The target is prephenate dehydrogenase from Moritella.

Target sequence: MTNQQLHEQLTAQLKGFYHPAIEADEFLTLLSKRKMGKFSAIFAADSGFKANSNRFLPYMEELVDDQQALPKTDEDGFDVAIATFLGKLQQMHTVLGQFSEQLKEKKQSKPSNIGE

Starting minibinder: SNGVRVELRVEDAPNGKVLVTIRVTDARGEVTLRAIVVPKKAPIAAELRKLAALMEQAEEARKRGEPGAEEELAFLGRLASILFNIVYARNQQ

Predicted complex (target, then binder):
């Protein structure tokens, strides 16, 4: 895998997060106006994220910056940087998935997916 | 579901190393098997071991029919393939 191919794949993954992140942030704003739900930081201080926000988009901006700051695949520091970055991607995916379930409940999305 | 399936295994190996194997079944059903050996304490090895454990959990959830488990497994498989292929290309035979 070339450095260019790596960055194309990482960019595609981050682009896939934006729509769910925007929807999640809109949902969190609605909850905040109605005094419902949690309003602490999305990710814990030990998550590896430097941002501290009760919204997703600041963390998305950090991930974009992290990708741009990655060393080339054959340079010193790449292994630590890519391991940290992929760990943060995994955490974002997990928490966005949880919030997507909450958004579906608000829209009254039906979860009657009988083994299909 | 893009039809690509990824299986990742991390096993202890002699001399403070781990053997990492990846099996990729593409949308046509063609299987590619590859292996790398990395130091056990390397950050890459730690991340690959974490991914393998998460993929195992996602596979169990998929077998139970849990919603979203297939998407979770596909996501983790993409991350595993990215990381594996970087190391594999670096260590080309």
């Amino acid at each position: 895998m070339t450095n260019q191919q790596l960055h194309e794949q990482l960019t595609a993954q981050l682009k896939g997060f934006y729509h769910p992140a925007i929807e999640a942030d809109e949902f969190l704003t609605l909850l905040s106006k109605r005094k419902m739900g949690k309003f602490s930081a999305i990710f814990a201080a030990d998550s590896g994220f430097k941002a501290n926000s009760n919204r997703f988009l600041p963390y998305m901006e950090e991930l974009v910056d992290d990708q741009q700051a990655l060393p080339k695949t054959d340079e010193d520091g790449f292994d630590v940087a890519i391991a940290t970055f992929l760990g943060k991607l995994q955490q974002m995916h997990t928490v966005l998935g949880q919030f997507s379930e909450q958004l579906k409940e608000k829209k009254q999305s039906k979860p009657s997916n009988i083994g299909e | 579901s893009n039809g690509v399936r990824v299986e990742l295994r991390v096993e202890d190996a002699p001399n403070g190393k781990v053997l990492v194997t990846i099996r990729v079944t593409d949308a046509r059903g063609e299987v590619t098997l590859r292996a790398i050996v990395v130091p056990k304490k390397a950050p890459i090895a730690a991340e690959l071991r974490k991914l393998a454990a998460l993929m195992e959990q996602a596979e169990e959830a998929r077998k139970r029919g849990e919603p979203g488990a297939e998407e979770e497994l596909a996501f983790l498989g993409r991350l595993a393939s990215i990381l594996f292929n970087i190391v594999y290309a670096r260590n080309q035979q």

Each binding verdict comes from assessing a modelled interface, so structures and outcomes alike are computed rather than measured.

## Mutant 1: I82V

The binder's Ile82, on helix 2, rests against the target's Met1 and Gln9. Does I82V qualify as an improvement?

Result: It doesn't; predicted binding falls sharply. No reliable complex emerges. Valine is only one carbon smaller, which suggests that isoleucine's full reach matters here.

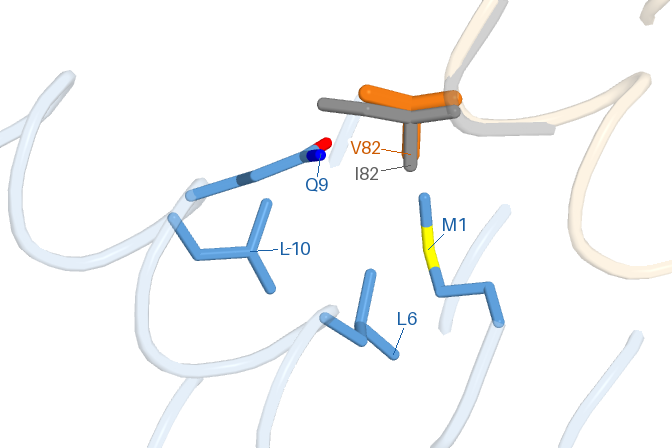
I82V, with the old side chain gray, the new one orange, and target Met1, Leu6, Gln9 and Leu10 blue. Dashes in these pictures mark polar contacts in a single prediction; the description keeps to bonds found in a majority of the models.

## Mutant 2: L54F and L83I

Binder Leu54, on helix 1, meets target Gln90, while binder Leu83, on helix 2, touches target Ile82 and Leu86. Would L54F with L83I tighten or loosen the grip?

Result: Loosen it, by prediction. Phe54 still reaches target Gln90, and binder Glu71 gains a hydrogen bond to target His93, but Ile83 keeps only target Leu86. That lost packing may be the cost, though neither edit is tested alone.

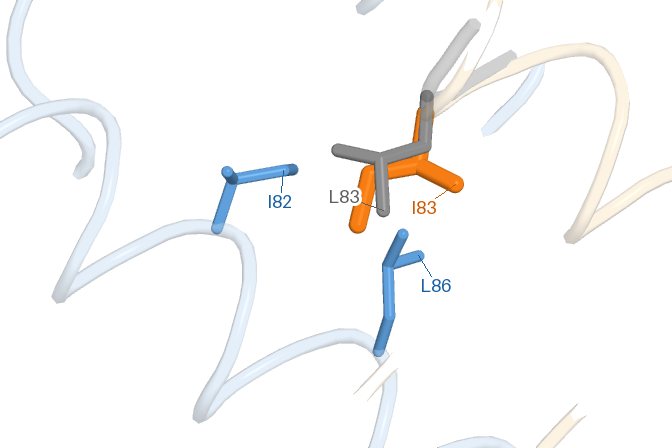
L83I beside target Ile82 and Leu86.

## Mutant 3: N2P and E72M

Binder Asn2 lies in a loop with no lasting target contact, and Glu72, on helix 2, hydrogen-bonds to target His93. Does binding go down after N2P and E72M?

Result: No, it is predicted to stay about level. Pro2 remains unengaged, while Met72 lies against target His93 and Thr94, perhaps offsetting the lost hydrogen bond. Neither edit is kept.

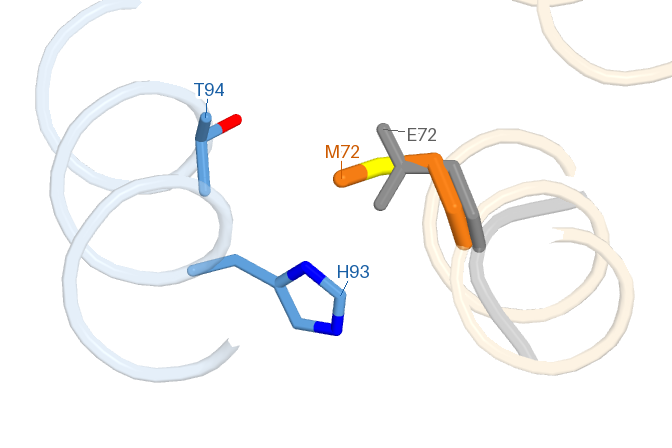
E72M beside target His93 and Thr94.

## Mutant 4: P43L and I86R

Binder Pro43, on helix 1, touches target Val80, and binder Ile86, on helix 2, nestles against target Leu6 and Phe78. Do P43L and I86R earn a place?

Result: They don't; computed binding drops steeply. The binder's placement becomes uncertain. A charged arginine among greasy neighbours is a plausible cause, but replacing the proline may contribute.

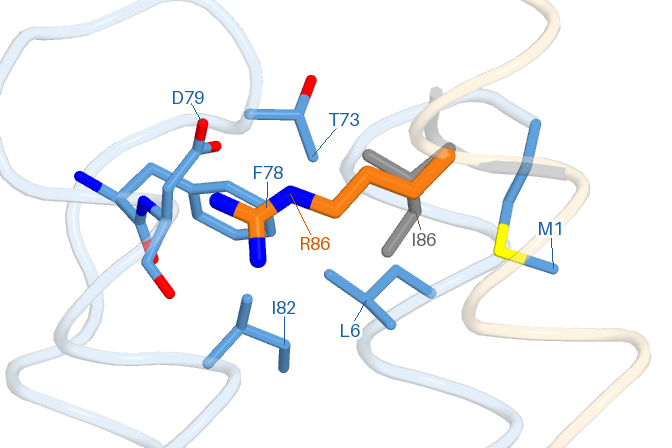
I86R laid onto the current lead's pose, near target Leu6, Phe78, Asp79 and Ile82.

## Mutant 5: L79V

Binder Leu79, on helix 2, only grazes target Leu86, Leu89 and Gln90. Would L79V strengthen or weaken the hold?

Result: Weaken it greatly, in the prediction. No dependable binding arrangement appears, which such light contacts hardly explain. Valine's shorter reach or poorer fit in a helix could be responsible.

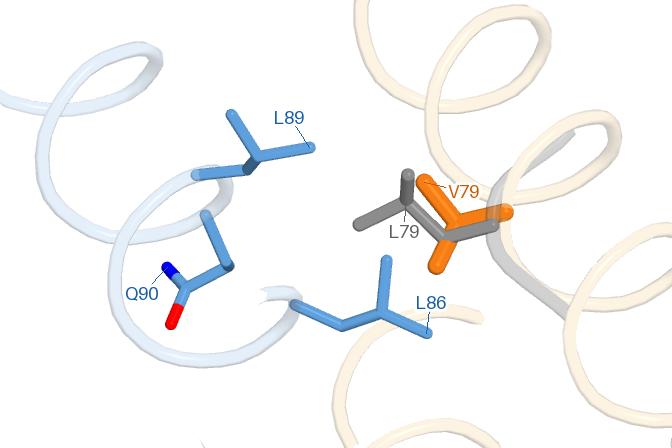
L79V laid onto the current lead's pose, near target Leu86, Leu89 and Gln90.

## Mutant 6: L54Y and R90I

Binder Leu54 touches target Gln90. Binder Arg90, on helix 2, forms a salt bridge with target Asp79 and a hydrogen bond to the backbone of target Thr73. Does binding fall with L54Y and R90I?

Result: Yes, predicted binding falls a long way. The mutant has no clear docking position. Isoleucine can make neither of arginine's polar interactions, although the larger tyrosine may share the blame.

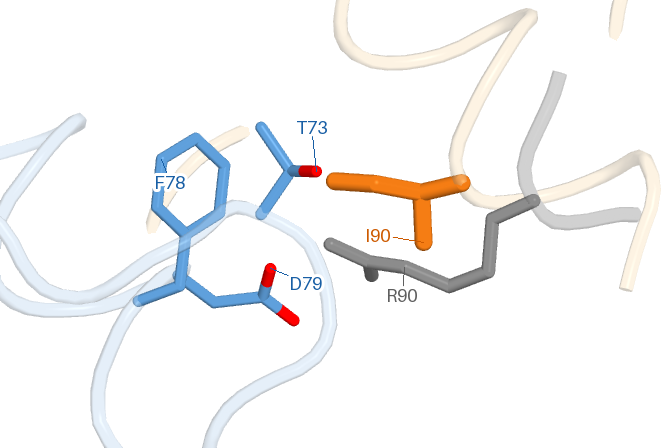
R90I with target Thr73, Phe78 and Asp79.

## Mutant 7: K50I and F75I

Binder Lys50, on helix 1, brushes target Gly87 and Gln90. Binder Phe75, on helix 2, sits among target Gln13, Phe17, Leu89, Gln90 and His93. Are K50I and F75I worth keeping?

Result: They aren't; modelled binding is far weaker. The complex is too uncertain to read. Losing the well-surrounded aromatic ring seems the likelier cause, but the edits aren't separated.

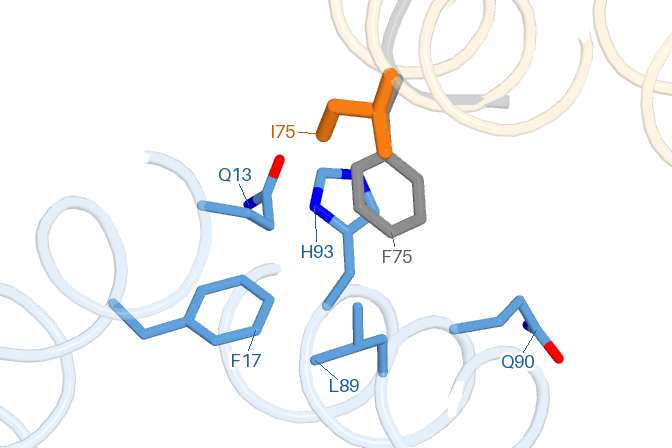
F75I laid onto the current lead's pose, among target Gln13, Phe17, Leu89, Gln90 and His93.

## Mutant 8: L83F

Binder Leu83 makes hydrophobic contact with target Ile82 and Leu86. Would L83F tighten or loosen the grip?

Result: Loosen it severely, the prediction says. No trustworthy complex remains. Phenylalanine is hydrophobic too, so the trouble is probably its bulk or rigid shape.

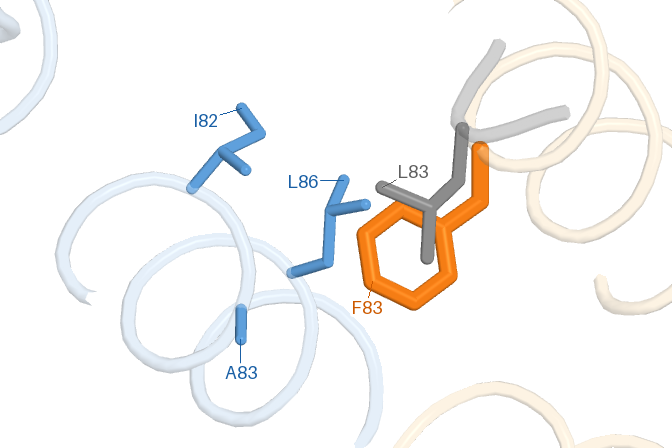
L83F beside target Ile82, Ala83 and Leu86.

## Mutant 9: E72N and R90N

Binder Glu72 hydrogen-bonds to target His93, and binder Arg90 holds target Asp79 and Thr73. Does binding decline after E72N and R90N?

Result: Yes, the computed decline is large. The binder cannot be placed with confidence. Asparagine at 90 is polar but short and neutral, so the missing salt bridge is a reasonable suspect, with E72N's share unknown.

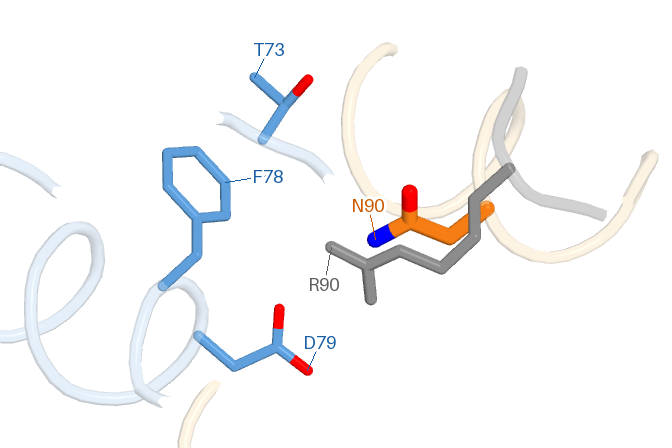
R90N with target Thr73, Phe78 and Asp79.

## Mutant 10: I44A and F75W

Binder Ile44, on helix 1, leans on target Asp79, while binder Phe75 occupies the site around target Phe17 and Leu89. Do I44A and F75W make the cut?

Result: They don't; expected binding is much lower. No convincing interface forms. Tryptophan may crowd its site, alanine may leave a gap, or both.

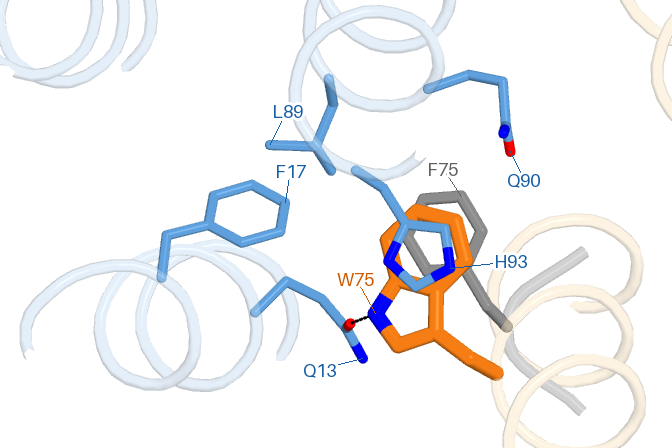
F75W among target Gln13, Phe17, Leu89, Gln90 and His93.

## Mutant 11: R90M

Binder Arg90 pairs with target Asp79 and reaches the Thr73 backbone. Would R90M alone firm up or slacken the hold?

Result: Slacken it drastically, by prediction. The docking is again unreliable. Methionine is long and flexible but uncharged, so this single edit points to arginine's charged, hydrogen-bonding tip as the important part.

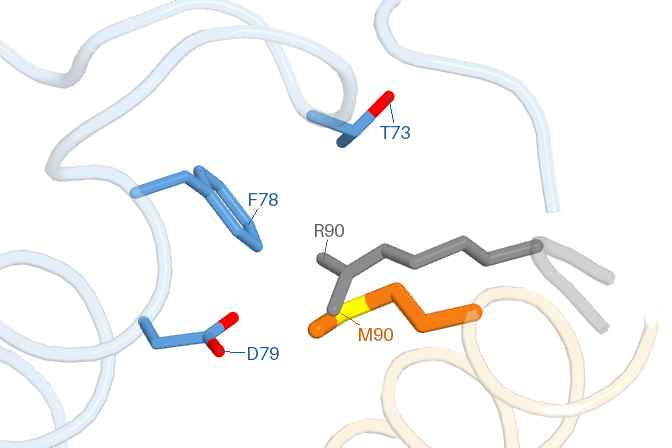
R90M with target Thr73, Phe78 and Asp79.

## Mutant 12: E72T

The starting design is still the current lead, with its Glu72 hydrogen-bonded to target His93. Does binding go down after E72T?

Result: No, predicted binding goes up, and this mutant becomes the current lead. Thr72 rests against target His93 without the hydrogen bond. A compact side chain may settle there at less cost than flexible glutamate or methionine. The similarly small asparagine came with R90N, which could have masked any benefit.

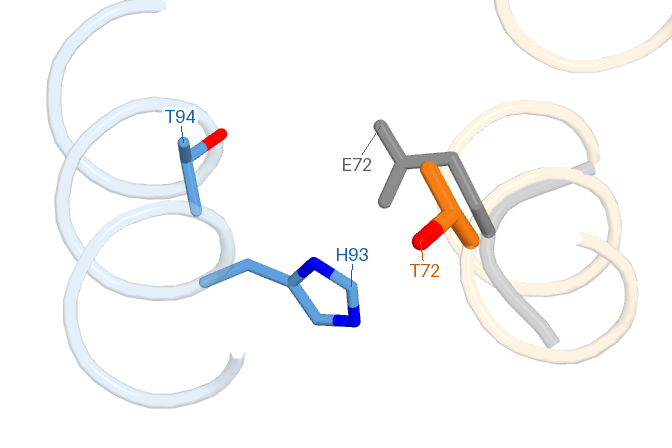
E72T beside target His93 and Thr94.

## Mutant 13: F75K and L79I

Binder Phe75 lies among target residues including Phe17, Leu89 and His93, and binder Leu79 skims target Leu86, Leu89 and Gln90. Do F75K and L79I qualify as an upgrade?

Result: They don't; computed binding lands far below the current lead's. No bound position is well supported. Lysine probably suits this partly hydrophobic site poorly, and isoleucine branches near the backbone, as valine did at 79. Either could hurt.

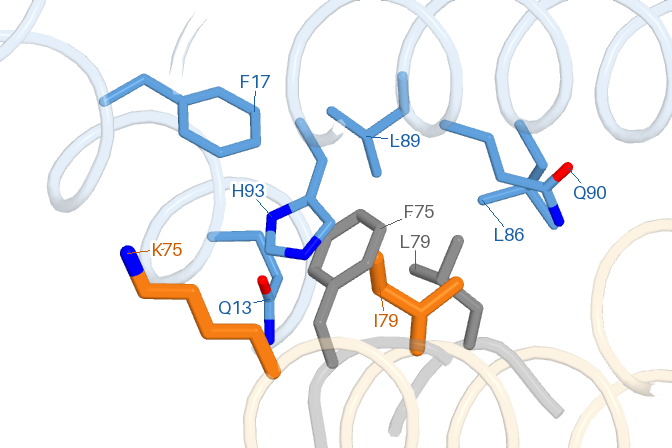
F75K and L79I with target Gln13, Phe17, Leu86, Leu89, Gln90 and His93.

## Mutant 14: K50T and I82R

In the current lead, Lys50 lightly meets target Gly87 and Gln90, and binder Ile82 touches target Gln9. Would K50T with I82R tighten or loosen the grip?

Result: Loosen it greatly, as modelled. The interface is left in doubt. Since even valine is costly at 82, a long, charged arginine may well fit badly, though K50T could matter too.

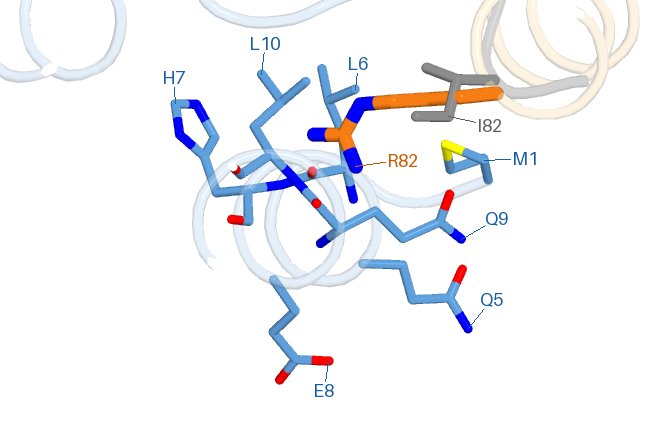
I82R laid onto the current lead's pose, near target Met1, Leu6, Gln9 and Leu10.

## Mutant 15: I22R and K41H

Binder Ile22, on strand 2, and Lys41, in a loop, make no consistent contact with the target. Does binding drop after I22R and K41H?

Result: No, it is predicted to rise, and both edits join E72T in the current lead. Neither new residue steadily engages the target, and binder Ile86 loses touch with target Leu6. The contacts don't explain this gain.

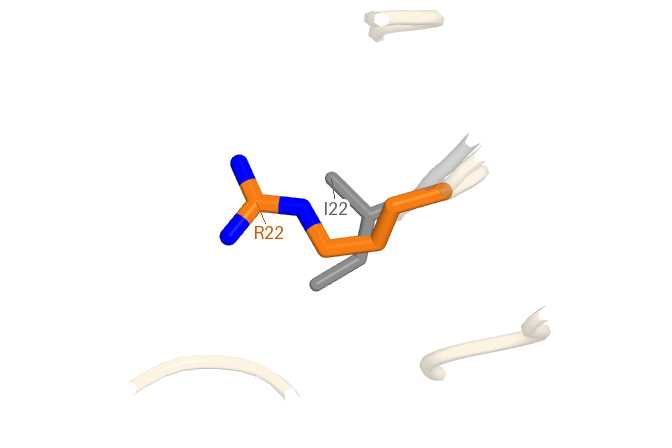
I22R, with no target residue close enough to be drawn.

## Mutant 16: F75H and I86F

Binder Phe75 still sits by target Phe17, Leu89 and their polar neighbours, while binder Ile86 touches target Phe78. Do F75H and I86F deserve a place?

Result: They don't; predicted binding plunges. No credible complex appears. Histidine may be too small and polar for one site, or phenylalanine too bulky for the other.

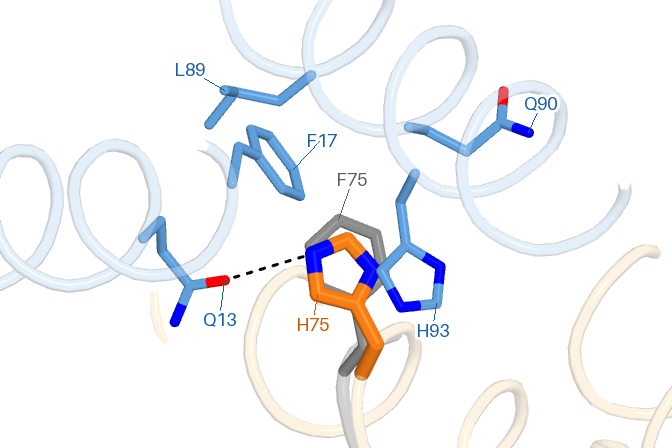
F75H among target Gln13, Phe17, Leu89, Gln90 and His93.

## Mutant 17: E47M and N85M

Binder Glu47, on helix 1, touches target Ala83, and binder Asn85, on helix 2, touches target Met1. Would E47M with N85M strengthen or weaken the hold?

Result: Strengthen it, by prediction, and both edits enter the current lead. Met47 spans target Ala83, Leu86 and Gly87, Met85 stays against target Met1, and binder Ile82 regains its contact with that residue. Nonpolar side chains likely suit these nonpolar surfaces better, though neither edit can take sole credit.

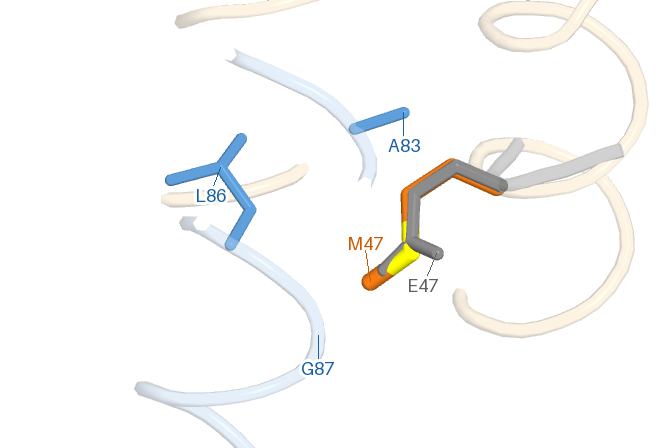
E47M beside target Ala83, Leu86 and Gly87.

## What this target wants

The best design overall carries I22R, K41H, E47M, E72T and N85M. Its interface is confidently modelled, and it is predicted to bind far better than the start.

Final sequence: SNGVRVELRVEDAPNGKVLVTRRVTDARGEVTLRAIVVPKHAPIAAMLRKLAALMEQAEEARKRGEPGAEETLAFLGRLASILFMIVYARNQQ

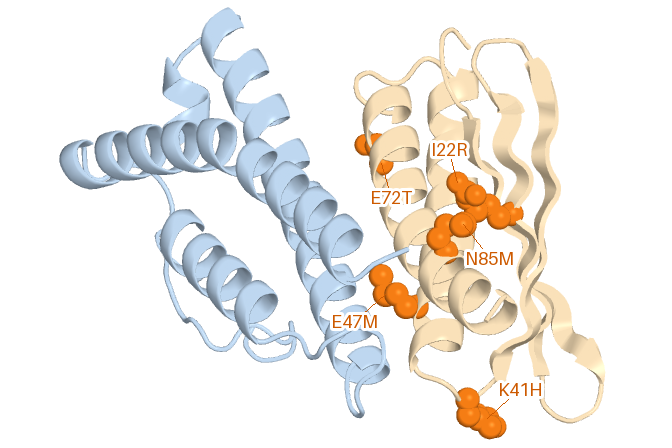
The whole final complex, with the target pale blue, the binder pale orange, and side chains that differ from the start as orange spheres.

The predictions favor a closely fitted hydrophobic face on binder helix 2. That means Leu79 by target Gln90, Ile82 against target Met1 and Gln9, and Leu83 against target Ile82 and Leu86. A single hydrophobic swap is very costly at each. They also favor binder Arg90, whose positive tip reaches target Asp79 and the Thr73 backbone. Binder Phe75, by target Phe17 and Leu89, and binder Ile86, by target Leu6 and Phe78, look worth preserving too, although that evidence comes from paired edits.

Around this core, the predictions favor a compact threonine at binder position 72 beside target His93, and methionines at binder positions 47 and 85, taken together. The binder's Arg22 and His41 also help as a pair, for reasons the contacts leave open.

By the same predictions, the changes to avoid in the binder are shortening 79 or 82, enlarging 83 and removing the charge at 90. Replacing the ring at 75 or putting charge at 82 or 86 probably belongs with them.